Side-chain replacements in a nanobody designed against Fibronectin-binding A

The nanobody covers a patch of β-strands and neighbouring loops on Fibronectin-binding A from commelinids. The strands present several aliphatic side chains, and the loops add aromatic rings, polar groups and exposed backbone.

Target sequence, possibly a single domain of the protein: MNTADVAAEVKCLRRLIGMRCANVYDITPKTYLFKLMNSSGITESGESEKVLLLMESGVRLHTTQYVRDKNTTPSGFTLKLRKHIRTRRLEDVRQLGYDRIILFQFGLGSNAHFVILELYAQGNILLTDSDFNVMTLLRSHRLL

Starting nanobody: EVQLVESGGGLVQAGGSLRLSCVASGITHKLIFMAWYRQPPGNERDWVATILVDLLSYADSVKGRFTVSRDNAKNTLYLQMNSLEPEDTATYYCWDLFSLIWGQGTLVTVSS

Backbone model:
């Protein structure tokens, strides 16, 4: 995805603000699925609204209708995400600068956690606390 | 409100070194979403370097010569510039990628 594609996708994904993270699944070592549910739990039709948000490190970010195969044993990265963002409300989605980096805010105040997706080079996904201390990440990247 | 103030610019001879500072106020993200840009005289702003959490990235023209660092206790971002060349002459800006606020810039002139 280029920078313009990221800007357009982020604009669309802002409609998900207010939904809660029900679960996280790893599909591949670089691909993660976030199951988001309506915070009220019920649509006007009486069904729970859900959205499946796919993040593929370095590649793509979008909603999806289904995912064929989920790992039955979650990765350590998935378990850390579940520990800190499951049940939390998505409070913000933003592009940082003009870059291919997207920040997702789960929760508010001192209990907020951030998921940061990098869509350039080999990519990355990071989890931070409310002070932006890195709690876990997919890849360490050597800075030059 | 976010405010960024660059300083440390000046006249330096080619091959010399200079350290720029960007003092920030109103930033809550501990300076992990920051960039340096430069605007050569009569030209558009060019990207120099970016801090994005765990990643420091540099433009090819400055790799190995420029280093970004930060001091969160002082709310200050630094750009260490070594082996300066006349082509490095520009006004240097820091940028908060989160709020999209720019500093006012500091002029660096590299003489031959």
């Amino acid at each position: 995805m280029n920078t313009a594609d990221v800007a357009a996708e982020v604009k669309c994904l802002r409609r998900l603000i207010g939904m809660r993270c029900a679960n996280v699944y790893d599909i591949t070592p670089k691909t993660y699925l976030f199951k988001l549910m309506n915070s009220s739990g019920i649509t006007e039709s009486g069904e729970s609204e859900k959205v499946l948000l796919l993040m593929e490190s370095g590649v793509r970010l979008h909603t999806t209708q289904y995912v064929r195969d989920k790992n039955t044993t979650p990765s350590g990265f998935t378990l850390k995400l579940r520990k800190h963002i499951r049940t939390r409300r998505l409070e913000d989605v933003r592009q940082l600068g003009y870059d291919r980096i997207i920040l997702f805010q789960f929760g508010l105040g001192s209990n907020a956690h951030f998921v940061i997706l990098e869509l350039y080079a080999q990519g990355n996904i990071l989890l931070t606390d409310s002070d932006f201390n890195v709690m876990t990440l997919l890849r360490s990247h050597r800075l030059l | 409100e976010v405010q960024l103030v660059e300083s440390g610019g000046g006249l330096v001879q080619a091959g010399g070194s200079l350290r720029l500072s960007c003092v920030a106020s109103g930033i809550t993200h501990k300076l992990i979403f920051m960039a340096w840009y430069r605007q050569p005289p009569g030209n558009e702003r060019d990207w120099v370097a970016t801090i994005l959490v765990d990643l420091l990235s540099y433009a090819d023209s400055v790799k190995g010569r420029f280093t970004v660092s930060r001091d969160n206790a002082k709310n200050t971002l630094y750009l260490q510039m070594n082996s300066l060349e006349p082509e490095d002459t520009a006004t240097y800006y820091c940028w908060d990628l989160f709020s999209l606020i720019w500093g006012q810039g500091t002029l660096v002139t590299v003489s031959s």

Residues are numbered sequentially along each chain, without an antibody numbering scheme. In the starting design, F33 of CDR1 rests on target L96, L103, I116 and F132. CDR2 meets target I101, L126, Y120 and H141, and CDR3 lies along the target segment from R94 to Y98.

All structures and outcomes here are computational predictions, with no laboratory measurement behind them. Each step makes one replacement in the baseline, the best design up to that point, and is compared with it.

Step 1. The predicted effect of D54E, in CDR2, on binding is negligible. The aspartate only grazes target L143, whereas the longer glutamate lies against target V134, and binder L55 gains contact with target L126. This extra packing brings no clear benefit, and the baseline keeps D54.

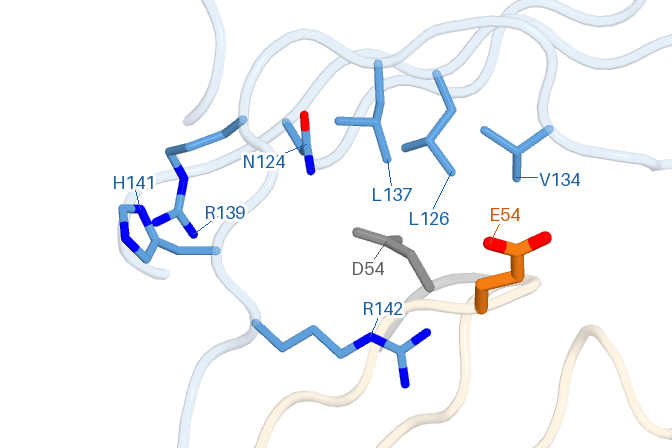
D54E near target V134, L126 and H141, with the old side chain in gray, the new one in orange and target residues in blue. Throughout, dashed lines are the polar contacts of just the one model drawn; the text follows the consensus of the predictions, so the two can differ.

Step 2. As a result of V53A, in CDR2, predicted affinity holds. Valine sits against target L126, while alanine merely brushes target V134. The valine's contact therefore seems to contribute little in this design, but removing it offers no gain and V53 stays.

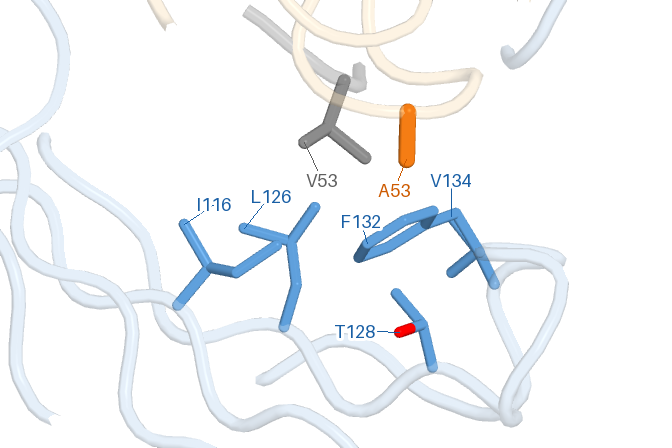
V53A with target L126, T128 and V134.

Step 3. L55V, in CDR2, leaves computed affinity below that of the baseline. Leucine contacts the rings of target Y120 and H141, and with valine the binder cannot be placed reliably. A shorter, β-branched side chain may fail to reach this surface. L55 is kept.

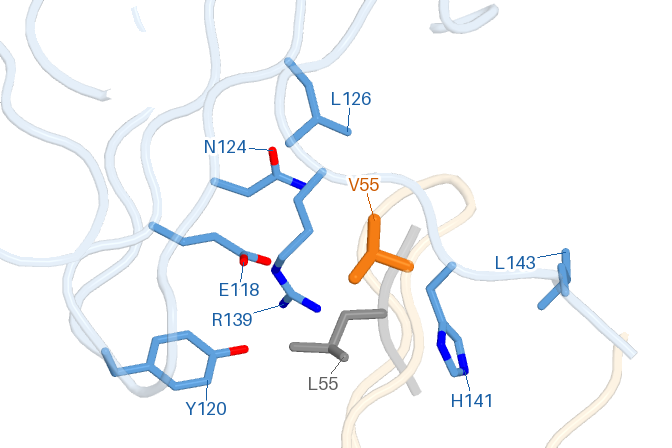
L55V with target Y120, L126 and H141.

Step 4. With K30E in CDR1, the binder is predicted to hold the target more loosely. Lysine donates a hydrogen bond to target N133, and the glutamate variant has no well-defined bound position. The replacement removes a donor and puts negative charge near target D131, either of which could be responsible. It is not carried forward.

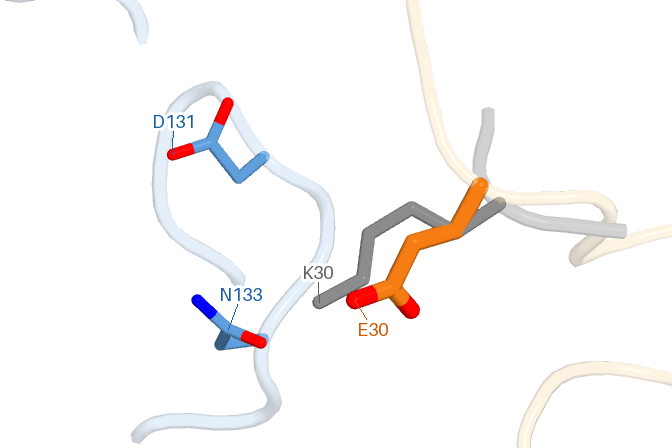
K30E, laid onto the earlier design's pose, with target D131 and N133.

Step 5. The modelled effect of K30G on binding is unfavorable. Glycine gives up the hydrogen bond to target N133 and makes no consistent contact of its own. Since an uncharged replacement also costs predicted affinity, the lysine probably contributes something itself, although added loop flexibility may play a part. K30 remains.

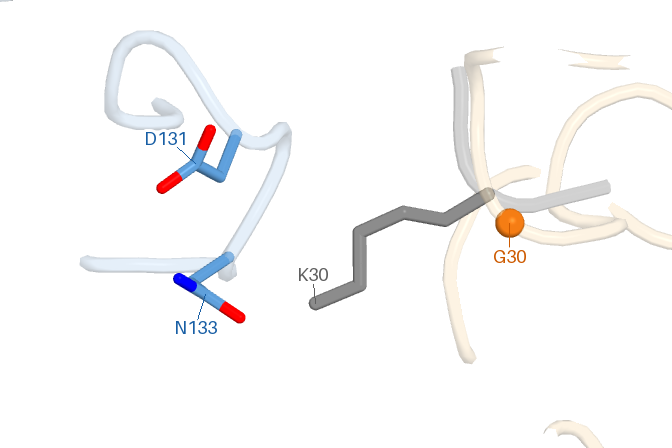
K30G with target D131 and N133.

Step 6. As a result of L100R, in CDR3, predicted affinity increases. Leucine touches only target G97. Arginine lies against target G97 and Y98 and forms hydrogen bonds to the backbone of target Q95 and G97, suggesting that a long side chain tipped with donors suits these exposed carbonyls. Elsewhere, binder Y37 gains a hydrogen bond to target D99 and binder L55 gains contact with target L126 and L137, while binder F98 loses contact with target L96. L100R enters the baseline.

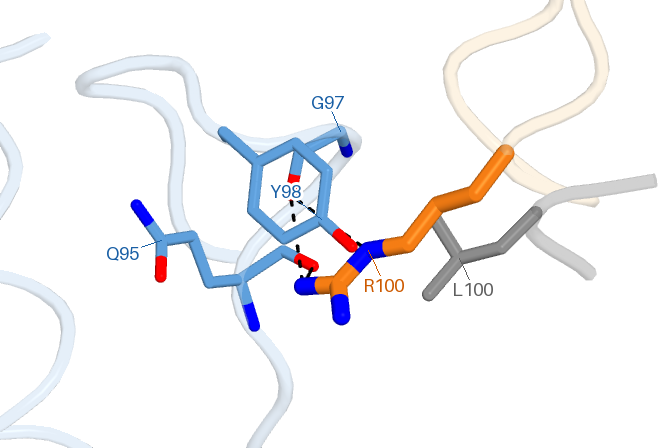
L100R with target Q95, G97 and Y98.

Step 7. R100H leaves computed affinity diminished relative to the new baseline. Histidine still touches target G97, but it loses target Y98 and the hydrogen bonds to the backbone, probably because it is too short. The contacts that binder Y37 and L55 acquired in step 6 also disappear, although binder H29 picks up target F132. R100 is retained.

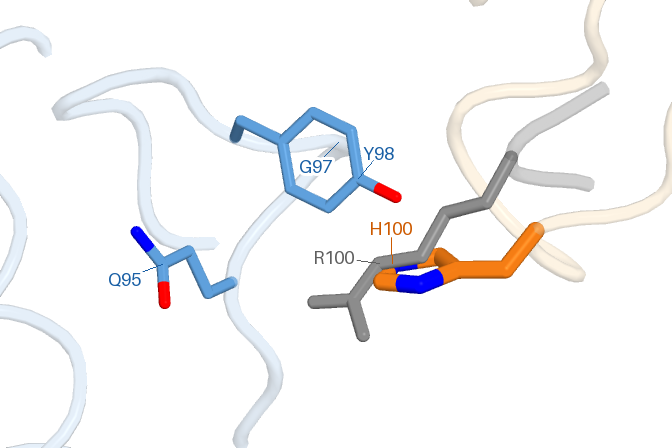
R100H with target Q95, G97 and Y98.

Step 8. With F33L in CDR1, the binder is expected to bind far more loosely. Phenylalanine spans the hydrophobic cluster of target L96, L103, I116 and F132, and the leucine variant yields no dependable complex. Hydrophobic character alone appears insufficient here, and the broad, flat ring is probably needed to cover the cluster. F33 stays.

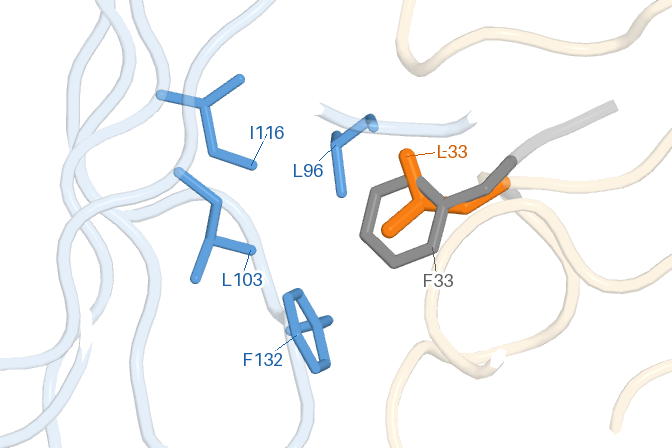
F33L with target L96, L103, I116 and F132.

Step 9. The predicted effect of L97P, in CDR3, on binding is strongly unfavorable. Leucine lies against target L96, G97 and D99, and its backbone forms a hydrogen bond with that of target G97. With proline, the binder's placement becomes uncertain. Proline lacks an amide hydrogen and restricts the main chain, so it plausibly disrupts both the backbone pairing and the packing. The baseline is unchanged.

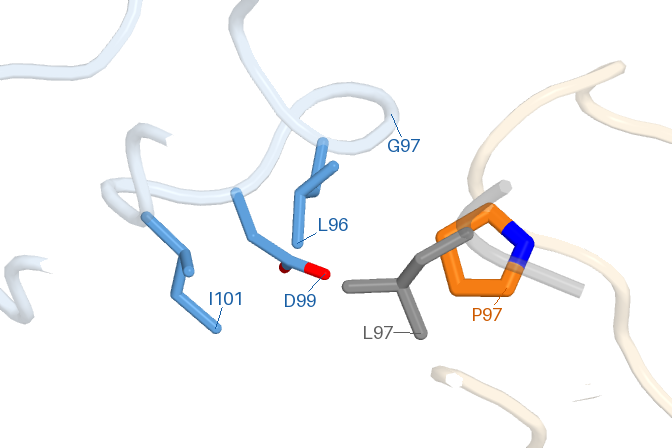
L97P with target L96, G97 and D99.

Step 10. As a result of V53M, in CDR2, modelled affinity decreases. In this baseline valine contacts target L126 and V134. Methionine reaches instead to target I116 and F132, and binder W95 loses a hydrogen bond to target D99. Alanine was tolerated in the starting design, so the cost may come from excess length, perhaps by crowding the surface that binder F33 occupies. V53 is kept.

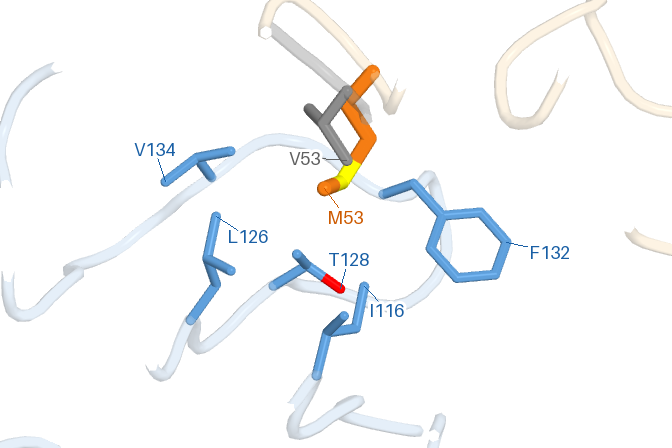
V53M with target I116, L126, F132 and V134.

Step 11. R100Q, in CDR3, leaves predicted affinity far below the baseline. Glutamine only skims target Q95 and G97, without arginine's hydrogen bonds or its contact with target Y98, and the binder shifts. Binder Y37, V53 and L55 lose their respective contacts with target D99, V134 and L126. New contacts from binder H29 and F98 to target F132, and from binder L55 to target Y120, do not compensate. A shorter, neutral donor seems unable to secure this loop, and R100 remains.

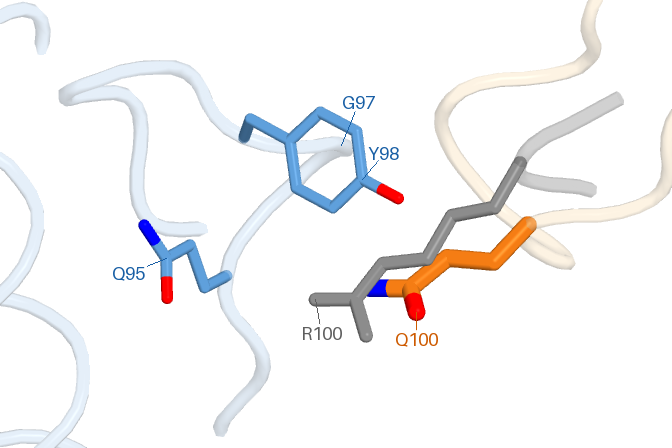
R100Q with target Q95, G97 and Y98.

Step 12. With L97Y in CDR3, the binder is predicted to bind much more loosely. In place of leucine's packing and backbone hydrogen bond around target G97, no reliable bound arrangement emerges. Unlike proline, tyrosine retains an amide hydrogen, so its bulky ring is the more likely problem where the two main chains run close together. L97 stays.

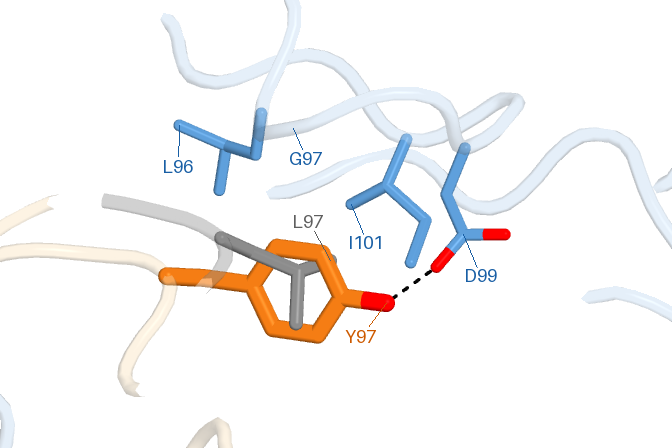
L97Y with target L96, G97, D99 and I101.

Step 13. The computed effect of D54E, now made in the baseline carrying R100, is favorable for binding. Here the CDR2 aspartate rests on target L143. Glutamate lies against target V134, as in step 1, but this time its backbone also forms a hydrogen bond with that of target L144. That pairing may explain the different outcome, and a replacement that is neutral in one background can evidently help in another. D54E joins the baseline.

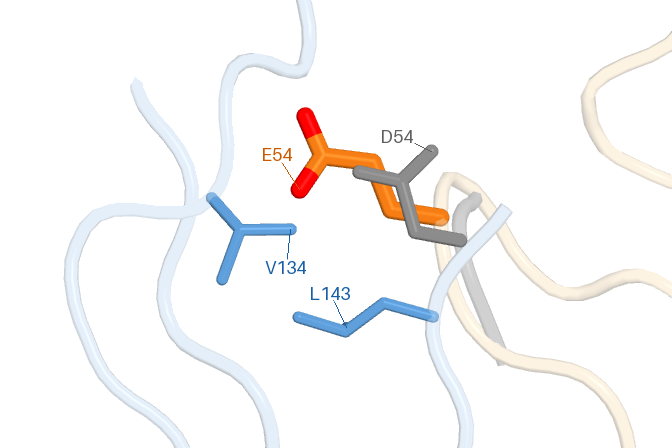
D54E with target V134 and L143.

Step 14. As a result of I32K, in CDR1, predicted affinity increases. Isoleucine offers only nonpolar contact with target F132. Lysine preserves that contact and adds hydrogen bonds to the F132 backbone and to target N133, so its hydrocarbon stem and charged tip both appear useful. Binder K30 also gains a salt bridge with target D131, binder H29 contacts target F132, and binder V53 reaches target T128. The improvement comes despite binder Y37, W95 and L97 all losing their contacts with target D99. I32K is carried forward.

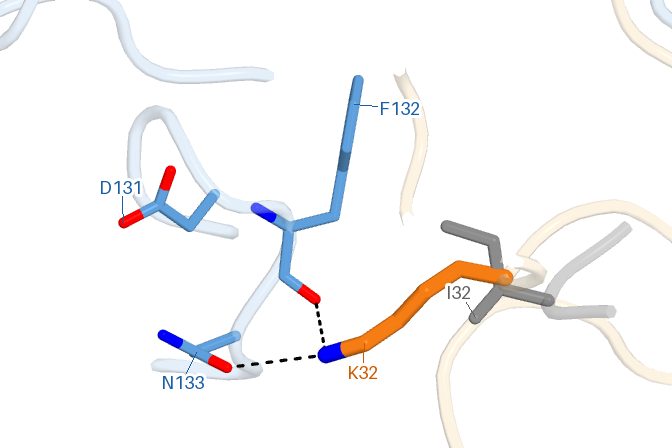
I32K with target D131, F132 and N133.

Step 15. R100W, in CDR3, leaves modelled affinity greatly diminished relative to the baseline. Tryptophan covers target Q95, G97 and Y98 and keeps the hydrogen bond to the Q95 backbone, but loses the one to G97. The salt bridge from binder K30 to target D131 also goes, as do the contacts of binder F33 with target L103 and binder F98 with target R94. The rigid ring may fit locally at the expense of the wider interface. R100 is retained.

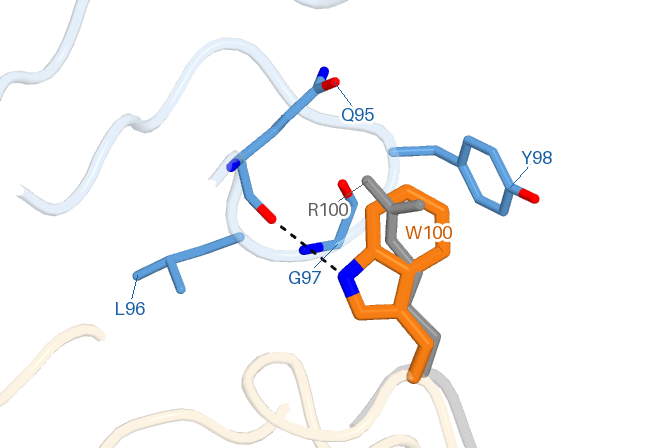
R100W with target Q95, L96, G97 and Y98.

The best design overall is that of step 14, which carries I32K, D54E and L100R. Its interface is modelled with confidence, and it is predicted to bind far better than the starting nanobody.

Final sequence: EVQLVESGGGLVQAGGSLRLSCVASGITHKLKFMAWYRQPPGNERDWVATILVELLSYADSVKGRFTVSRDNAKNTLYLQMNSLEPEDTATYYCWDLFSRIWGQGTLVTVSS

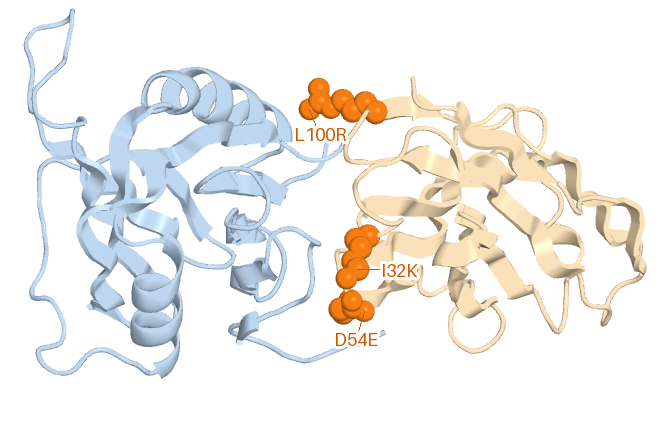
The whole final complex, with the target in pale blue, the binder in pale orange and the side chains that differ from the start as orange spheres.

Against this target, the predictions favor a closely fitted hydrophobic centre flanked by hydrogen bonds, many of them to the target's backbone. At the centre, they favor phenylalanine at binder position 33, over target L96, L103, I116 and F132, and leucine at position 97, whose backbone pairs with target G97. On one flank, arginine is preferred at position 100, where it reaches the backbone of both target Q95 and G97. On the other, lysines at positions 30 and 32 suit the target loop from D131 to N133. In CDR2, the preferences are a small side chain at 53, leucine at 55 and, with R100 present, glutamate at 54.

The replacements most to be avoided, given their large predicted losses, are leucine at binder position 33, proline or tyrosine at 97, and glutamine or tryptophan at 100. The predictions also disfavor histidine at 100, glutamate or glycine at 30, methionine at 53 and valine at 55.